Editing a minibinder against a Pseudomonas RHS repeat protein

Our target was an RHS repeat protein from Pseudomonas.

The target sequence: MIKTSRTSIFQWIKILSIWRGAIPHYYTPPLYQFERDALVRLILKRTDDGITEYAYDTADNLLTINFTDIRGDQQGLNYIYDALGQLLSETNSAGLLRYDYDELGNLQTLTLPDQRQLNHLYYGSGHLHQINLGGRVISDFERGALHDEVLSTRTS

The starting binder, a 92-residue minibinder: SNLSKFTEKQKNIFVALVISAVPIWHEYGPSEEMDEKLRELFKKAGLSKEELEAFIQMLDLFIEDNKDVFDEEHIEFLKNLKKIVEEELAKQ

Structure prediction before any mutation:
Amino acid sequence: MIKTSRTSIFQWIKILSIWRGAIPHYYTPPLYQFERDALVRLILKRTDDGITEYAYDTADNLLTINFTDIRGDQQGLNYIYDALGQLLSETNSAGLLRYDYDELGNLQTLTLPDQRQLNHLYYGSGHLHQINLGGRVISDFERGALHDEVLSTRTS
Amino acid sequence: SNLSKFTEKQKNIFVALVISAVPIWHEYGPSEEMDEKLRELFKKAGLSKEELEAFIQMLDLFIEDNKDVFDEEHIEFLKNLKKIVEEELAKQ
Repeated sequence: MIKTSRTSIFQWIKILSIWRGAIPHYYTPPLYQFERDALVRLILKRTDDGITEYAYDTADNLLTINFTDIRGDQQGLNYIYDALGQLLSETNSAGLLRYDYDELGNLQTLTLPDQRQLNHLYYGSGHLHQINLGGRVISDFERGALHDEVLSTRTS
Repeated sequence: SNLSKFTEKQKNIFVALVISAVPIWHEYGPSEEMDEKLRELFKKAGLSKEELEAFIQMLDLFIEDNKDVFDEEHIEFLKNLKKIVEEELAKQ
């Protein structure tokens, strides 16, 4: 029997993206107010900390999450998808997360804003074999001198 | 309980490593082999003590915030992930 209860990688990405996306506080949650569009999709959440707004494309992919706090300051997440609905990127104030997939839809590489890569190795059967963390150093900027300086200031 | 105390960089690291851990759980299930692969992931990630502490705190929040969404099997995976990261932190 196929275990249909296990959330797919795409569902994990969606759950994590919504969760990280500016739900700043709810420990005293006397009332959350939610609004939905005609398709019953969540479009707005009101808390005592502010307002979170959600936008979707015509394929029900989450495109943006925008939080506006009580002082009017905004934070946002933006998402880009391929034609198959697979998440290609997430942009936030710290930069861009990039997702690359193989032809079977397996997550092959996740690239962090600092260009470190989490590479997923799948062999001919499609089974996960190994995950490696790697990075591409931009040689002109990321020369070892800068890297050594950062390391020498944190020696715990 | 409060994600606003974490930087966007810390949240990016959290999202990336949880997403990378999911295929390990899918492929190996609850097992010693899964645990070894997760340890390898976090060893290779090279997180600082501060980054590991933030990861654990965010993982606690994530579990609590999604208790009603995830079934017992998903919660067990996330708690096991926390145990692995705590082991890595203890090596610091």

Everything said here about structures and binding comes from computation rather than measurement.

Swapped into the starting binder, the edit H to N at position 26 left predicted binding about where it was. In the binder's first helix, H26 had rested against the target's R6 and S8 and hydrogen-bonded to the backbone of T7. The smaller asparagine only grazed T7, so those contacts seemed dispensable. The starting design remained the current lead.

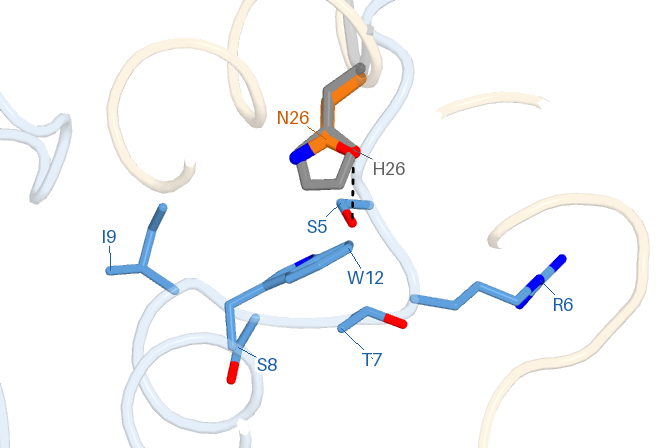
H to N at position 26, near target R6, T7 and S8, with the old side chain gray, the new one orange and the target's residues blue. The close-ups each come from a single predicted structure, whose polar contacts are dashed; the text goes by what most predictions agree on, which may be fewer bonds.

The next mutant combined N to S at position 12, P to L at position 23 and R to K at position 39, and the thing to know is that it strengthened the predicted interaction. Binder S12 kept a hydrogen bond to target R20, but gave up N92 and L97 for contact with P113. Binder L23 settled against target I9 and H120, which proline had hardly reached, and position 39 had no lasting contact before or after. The binder also shifted on the target, with its S20 gaining a hydrogen bond to H120. This mutant alone could not tell us which edit mattered. All three went forward in the current lead.

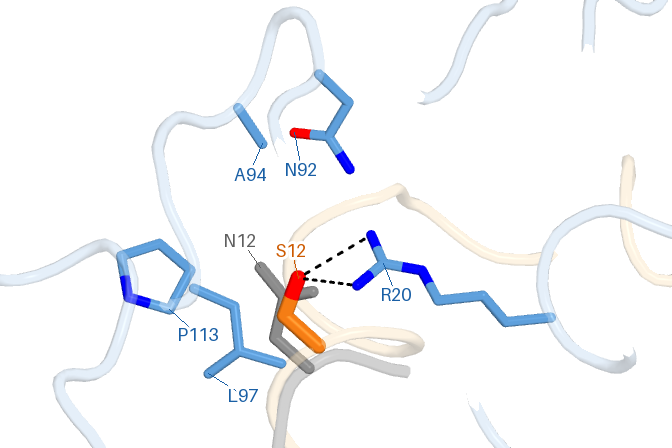
N to S at position 12, with target R20, N92, L97 and P113.

H to N at position 26, tried again on this new background, left predicted binding essentially unchanged. The histidine's contacts with target R6, T7 and S8 disappeared, and asparagine made no stable ones of its own. Again the position looked tolerant, and the histidine stayed.

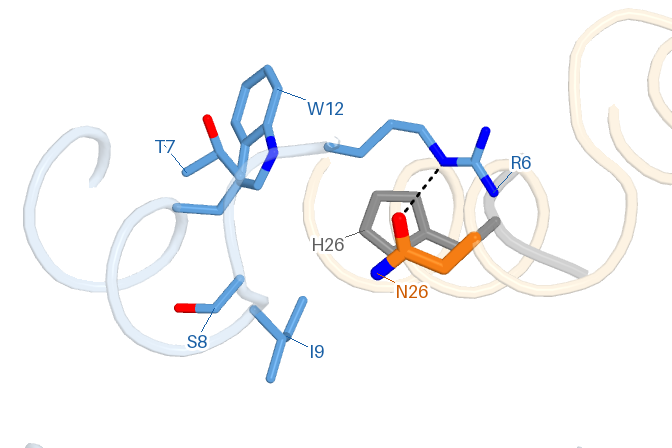
H to N at position 26, beside target R6, T7 and S8.

As for D to Q at position 65, this mutant was predicted to bind much like the current lead. In the binder's third helix, D65 both hydrogen-bonded to target W19 and lay against it. Glutamine kept the bond but leaned on target P24 instead, while binder L61 picked up contact with W19, perhaps compensating. The edit was not kept.

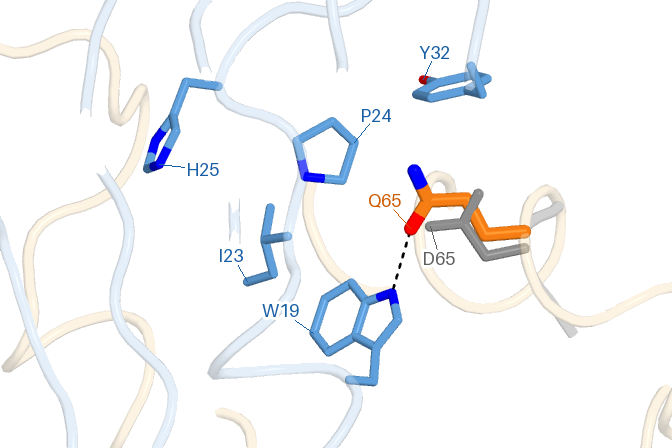
D to Q at position 65, with target W19 and P24.

The effect of L to I at position 41 was a large improvement in predicted target engagement. This residue, in the binder's second helix, already touched I138 on a target strand. Isoleucine held that contact and added a backbone-to-backbone hydrogen bond with I138. Elsewhere, binder L17 reached target L118 and binder E27 reached target R143. Since the new bond involved only main-chain atoms, isoleucine's branching close to the backbone probably helped by changing how the helix sat against the strand. This mutant became the current lead.

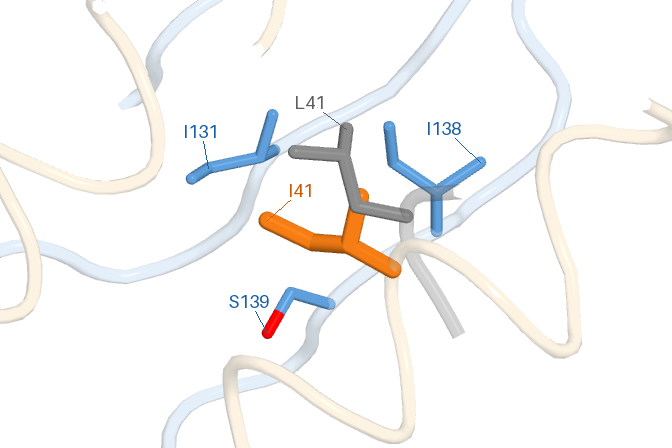
L to I at position 41, with target I131, I138 and S139.

Next came L to P at position 23, a large regression in predicted binding. Leucine's packing against target I9 and H120 gave way to glancing contact with I9 and L128, and the neighboring binder I24 lost target I131. Proline has a short reach and lacks the backbone NH that a helix uses, and either could have hurt. Because it undid just one of the three earlier edits, this mutant suggested that leucine had contributed to their gain. We kept L23.

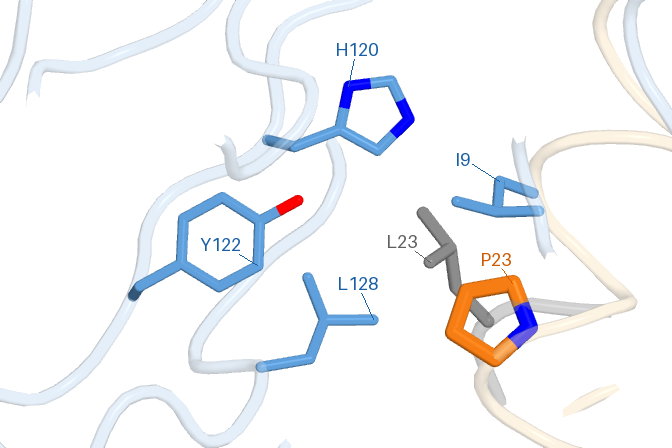
L to P at position 23, with target I9, H120 and L128.

Introduced into the current lead, E to S at position 73 made no real difference to predicted binding. The glutamate, in the binder's fourth helix, had formed a salt bridge with target R6, and serine had no persistent partner. Salt bridges exposed to water often contribute little, which may have been the case here. The current lead stood.

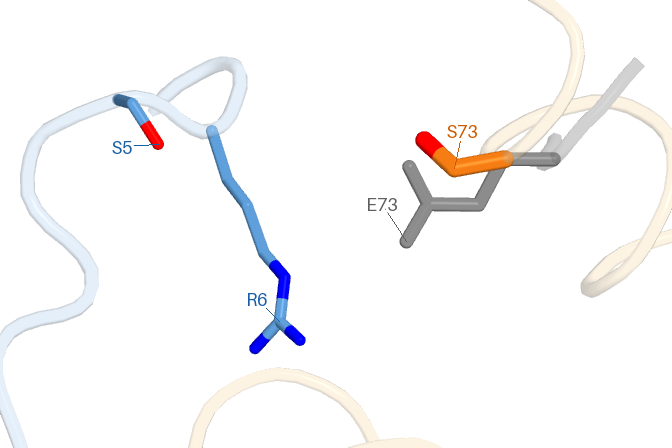
E to S at position 73, with target S5 and R6.

The point about L to K at position 23 is that it weakened the predicted interaction. Lysine still touched target I9 and H120, extended to Y122 and L128, and even hydrogen-bonded to Y122. But it brought a charged group into a largely hydrophobic patch, and the cost of stripping water from that charge plausibly outweighed the new contacts. Leucine stayed.

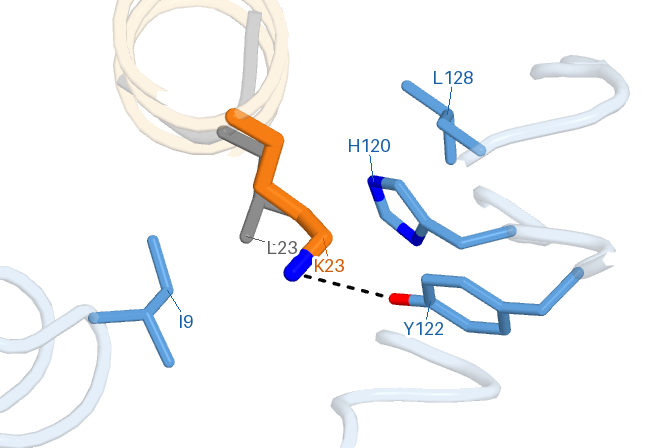
L to K at position 23, with target I9, H120, Y122 and L128.

E to L at position 8 weakened predicted binding. Early in the binder's first helix, E8 had made a salt bridge with target R20 and a hydrogen bond with N92, while touching A94. Leucine lay against A94 and P113 but could make neither polar interaction. Hydrophobic contact seemed a poor substitute at this spot, and the glutamate was retained.

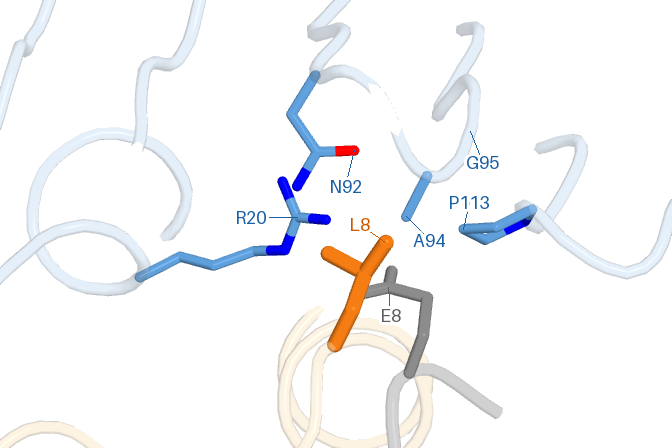
E to L at position 8, with target R20, N92, A94 and P113.

With S to L at position 20, the binder was predicted to hold the target far more loosely. The small serine in the first helix had hydrogen-bonded to target H120 and nestled against I131. Leucine lost that bond and pressed on L118 and H120, and the whole binder moved. A new salt bridge from binder K9 to target D114 did not rescue it. Most likely there was too little room for leucine, and we kept serine.

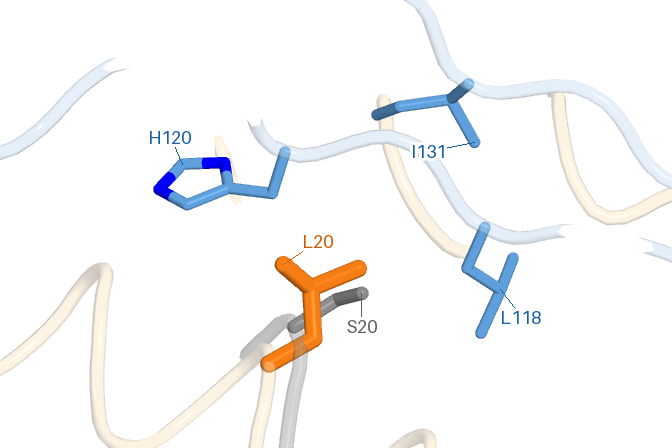
S to L at position 20, with target L118, H120 and I131.

The effect of D to E at position 65 was to reduce predicted target engagement. Glutamate preserved the hydrogen bond to target W19 but no longer lay against it, and binder E40 lost its hydrogen bond to target S139. Glutamine had given up the same packing without penalty in an earlier background, but it was uncharged and came with replacement contacts. Either difference might explain the contrast. Aspartate stayed.

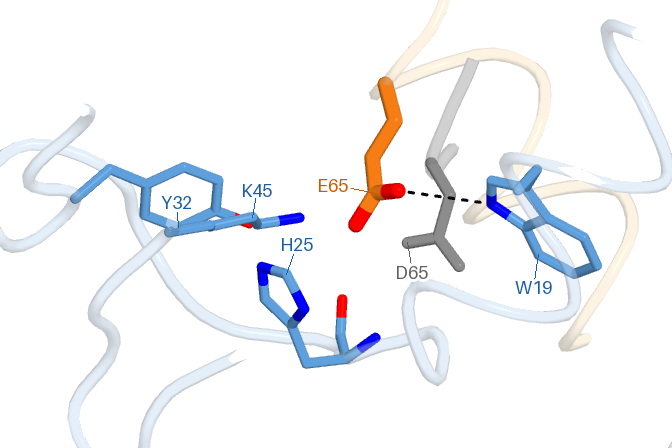
D to E at position 65, with target W19 and H25.

Then came A to Y at position 45, with no appreciable change in predicted binding. Alanine, in the binder's second helix, had only brushed target L133 and I138. Tyrosine spread over R116, L118 and L133, and a backbone hydrogen bond formed with R136. Meanwhile binder L17 lost target L118, so the ring may have traded one contact for another. It was not carried forward.

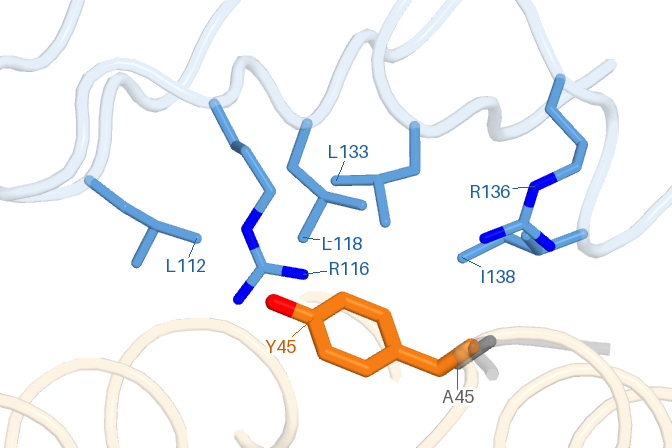
A to Y at position 45, with target R116, L118, L133 and R136.

Swapped into the current lead, D to N at position 65 did not noticeably alter predicted binding. Asparagine, nearly the same shape as aspartate, kept both the hydrogen bond and the packing with target W19. The negative charge therefore seemed unnecessary, and the current lead was unchanged.

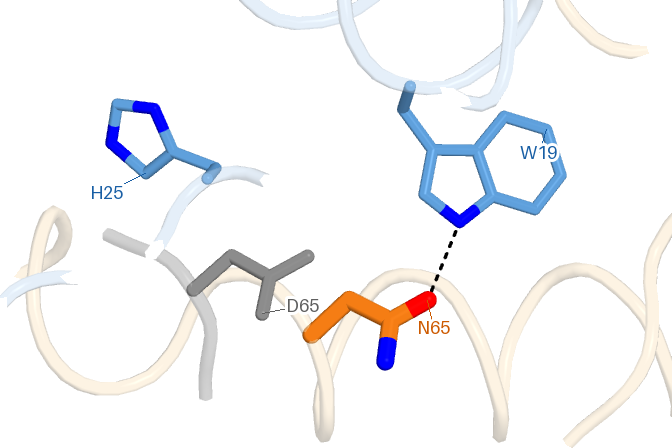
D to N at position 65, with target W19 and H25.

What to know about L to F at position 23 is that it greatly weakened the predicted interaction. The ring kept target I9 and H120 and added L107 and L128. Farther back, however, binder A16 lost target L110 and binder L3 lost target W19. A bulky, rigid ring may have disturbed the seating of the first helix, so hydrophobicity alone was evidently not enough. Leucine remained.

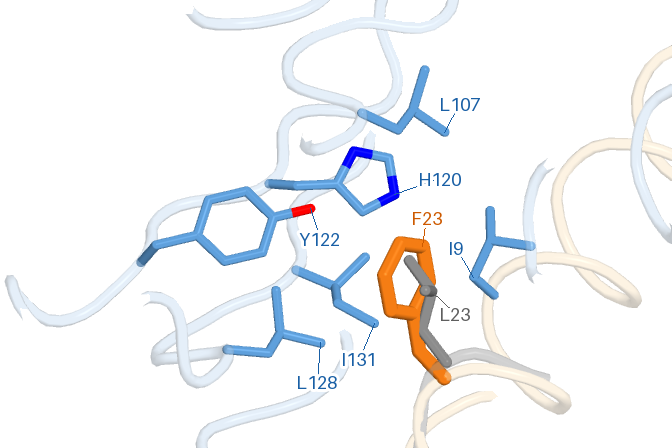
L to F at position 23, with target I9, L107, H120 and L128.

N to R at position 2 left predicted binding about the same. In the binder's opening loop, asparagine had touched target P24, whereas arginine only skimmed I23. This end of the chain appeared to contribute little, and the edit was dropped.

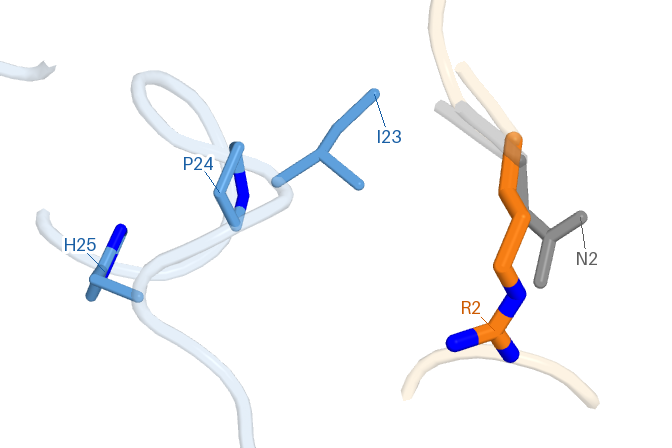
N to R at position 2, with target I23 and P24.

As for V to I at position 15, the mutant was predicted to bind about as well as the current lead. Valine, in the binder's first helix, sat against target L16 and R20. Isoleucine kept both and reached L97, but the extra carbon brought no clear benefit, so valine stayed.

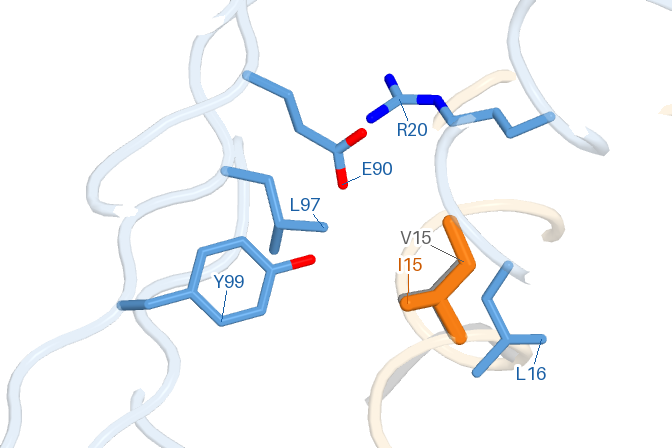
V to I at position 15, with target L16, R20 and L97.

The effect of V to H at position 15 was improved predicted target engagement. Where valine had offered only nonpolar contact with target L16 and R20, histidine packed against L16, S17 and L97 and hydrogen-bonded to R20 and Y99. Since isoleucine had also reached L97 without a gain, the hydrogen bonds were the likelier cause. The improvement came even though binder E8 lost its bond to target N92 and binder K9 came near the like-charged target R116. This mutant became the current lead.

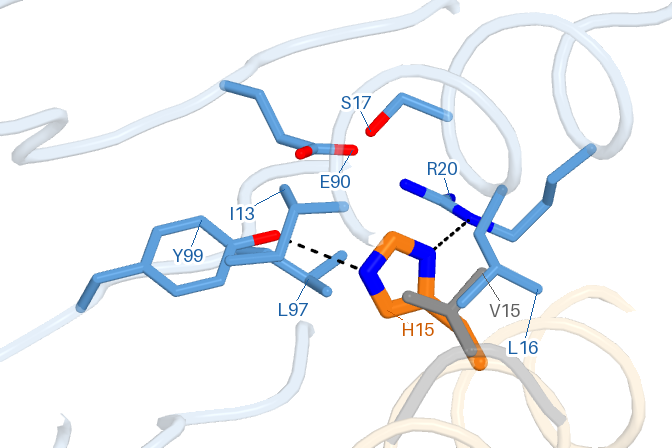
V to H at position 15, with target L16, S17, R20, L97 and Y99.

That mutant was the best design overall, with a confidently modelled interface and far better predicted binding than the start. It carried N to S at position 12, V to H at 15, P to L at 23, R to K at 39 and L to I at 41.

The final sequence: SNLSKFTEKQKSIFHALVISAVLIWHEYGPSEEMDEKLKEIFKKAGLSKEELEAFIQMLDLFIEDNKDVFDEEHIEFLKNLKKIVEEELAKQ

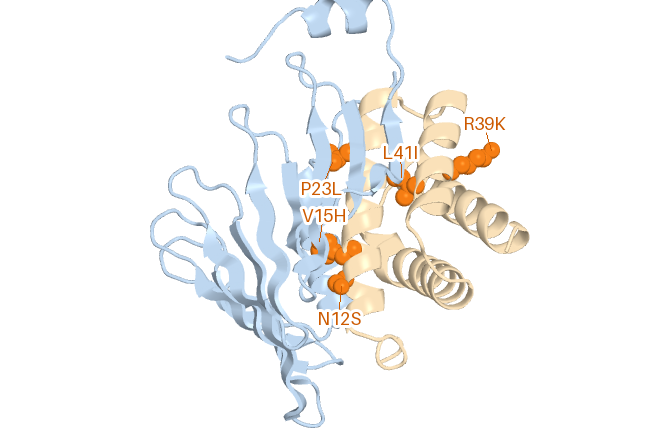
The final complex, with the target pale blue, the binder pale orange and the side chains that differ from the start as orange spheres.

So what did this target want? The predictions favored a first helix lying between the target's helix and its strands. Binder F14, V18, I19 and V22 covered target I9, W12, L16 and W19, joined on that helix by binder F62, F70, F77 and L78, although none of these was edited. Among the binder positions tested, the predictions favored histidine at 15 for both packing and hydrogen bonding, a small polar serine at 20 beside target H120, a medium-sized aliphatic leucine at 23, and isoleucine at 41 against target I138. Glutamate beat leucine at 8, though its polar contacts did not persist in the final model, and aspartate or asparagine suited position 65 beside target W19.

Binder positions 2, 26, 45 and 73 tolerated the edits tried. The predictions argued against leucine at 8 or 20, glutamate at 65, and proline, lysine or phenylalanine at 23. Throughout, they favored a side chain that fitted its site over one that simply touched more of the target.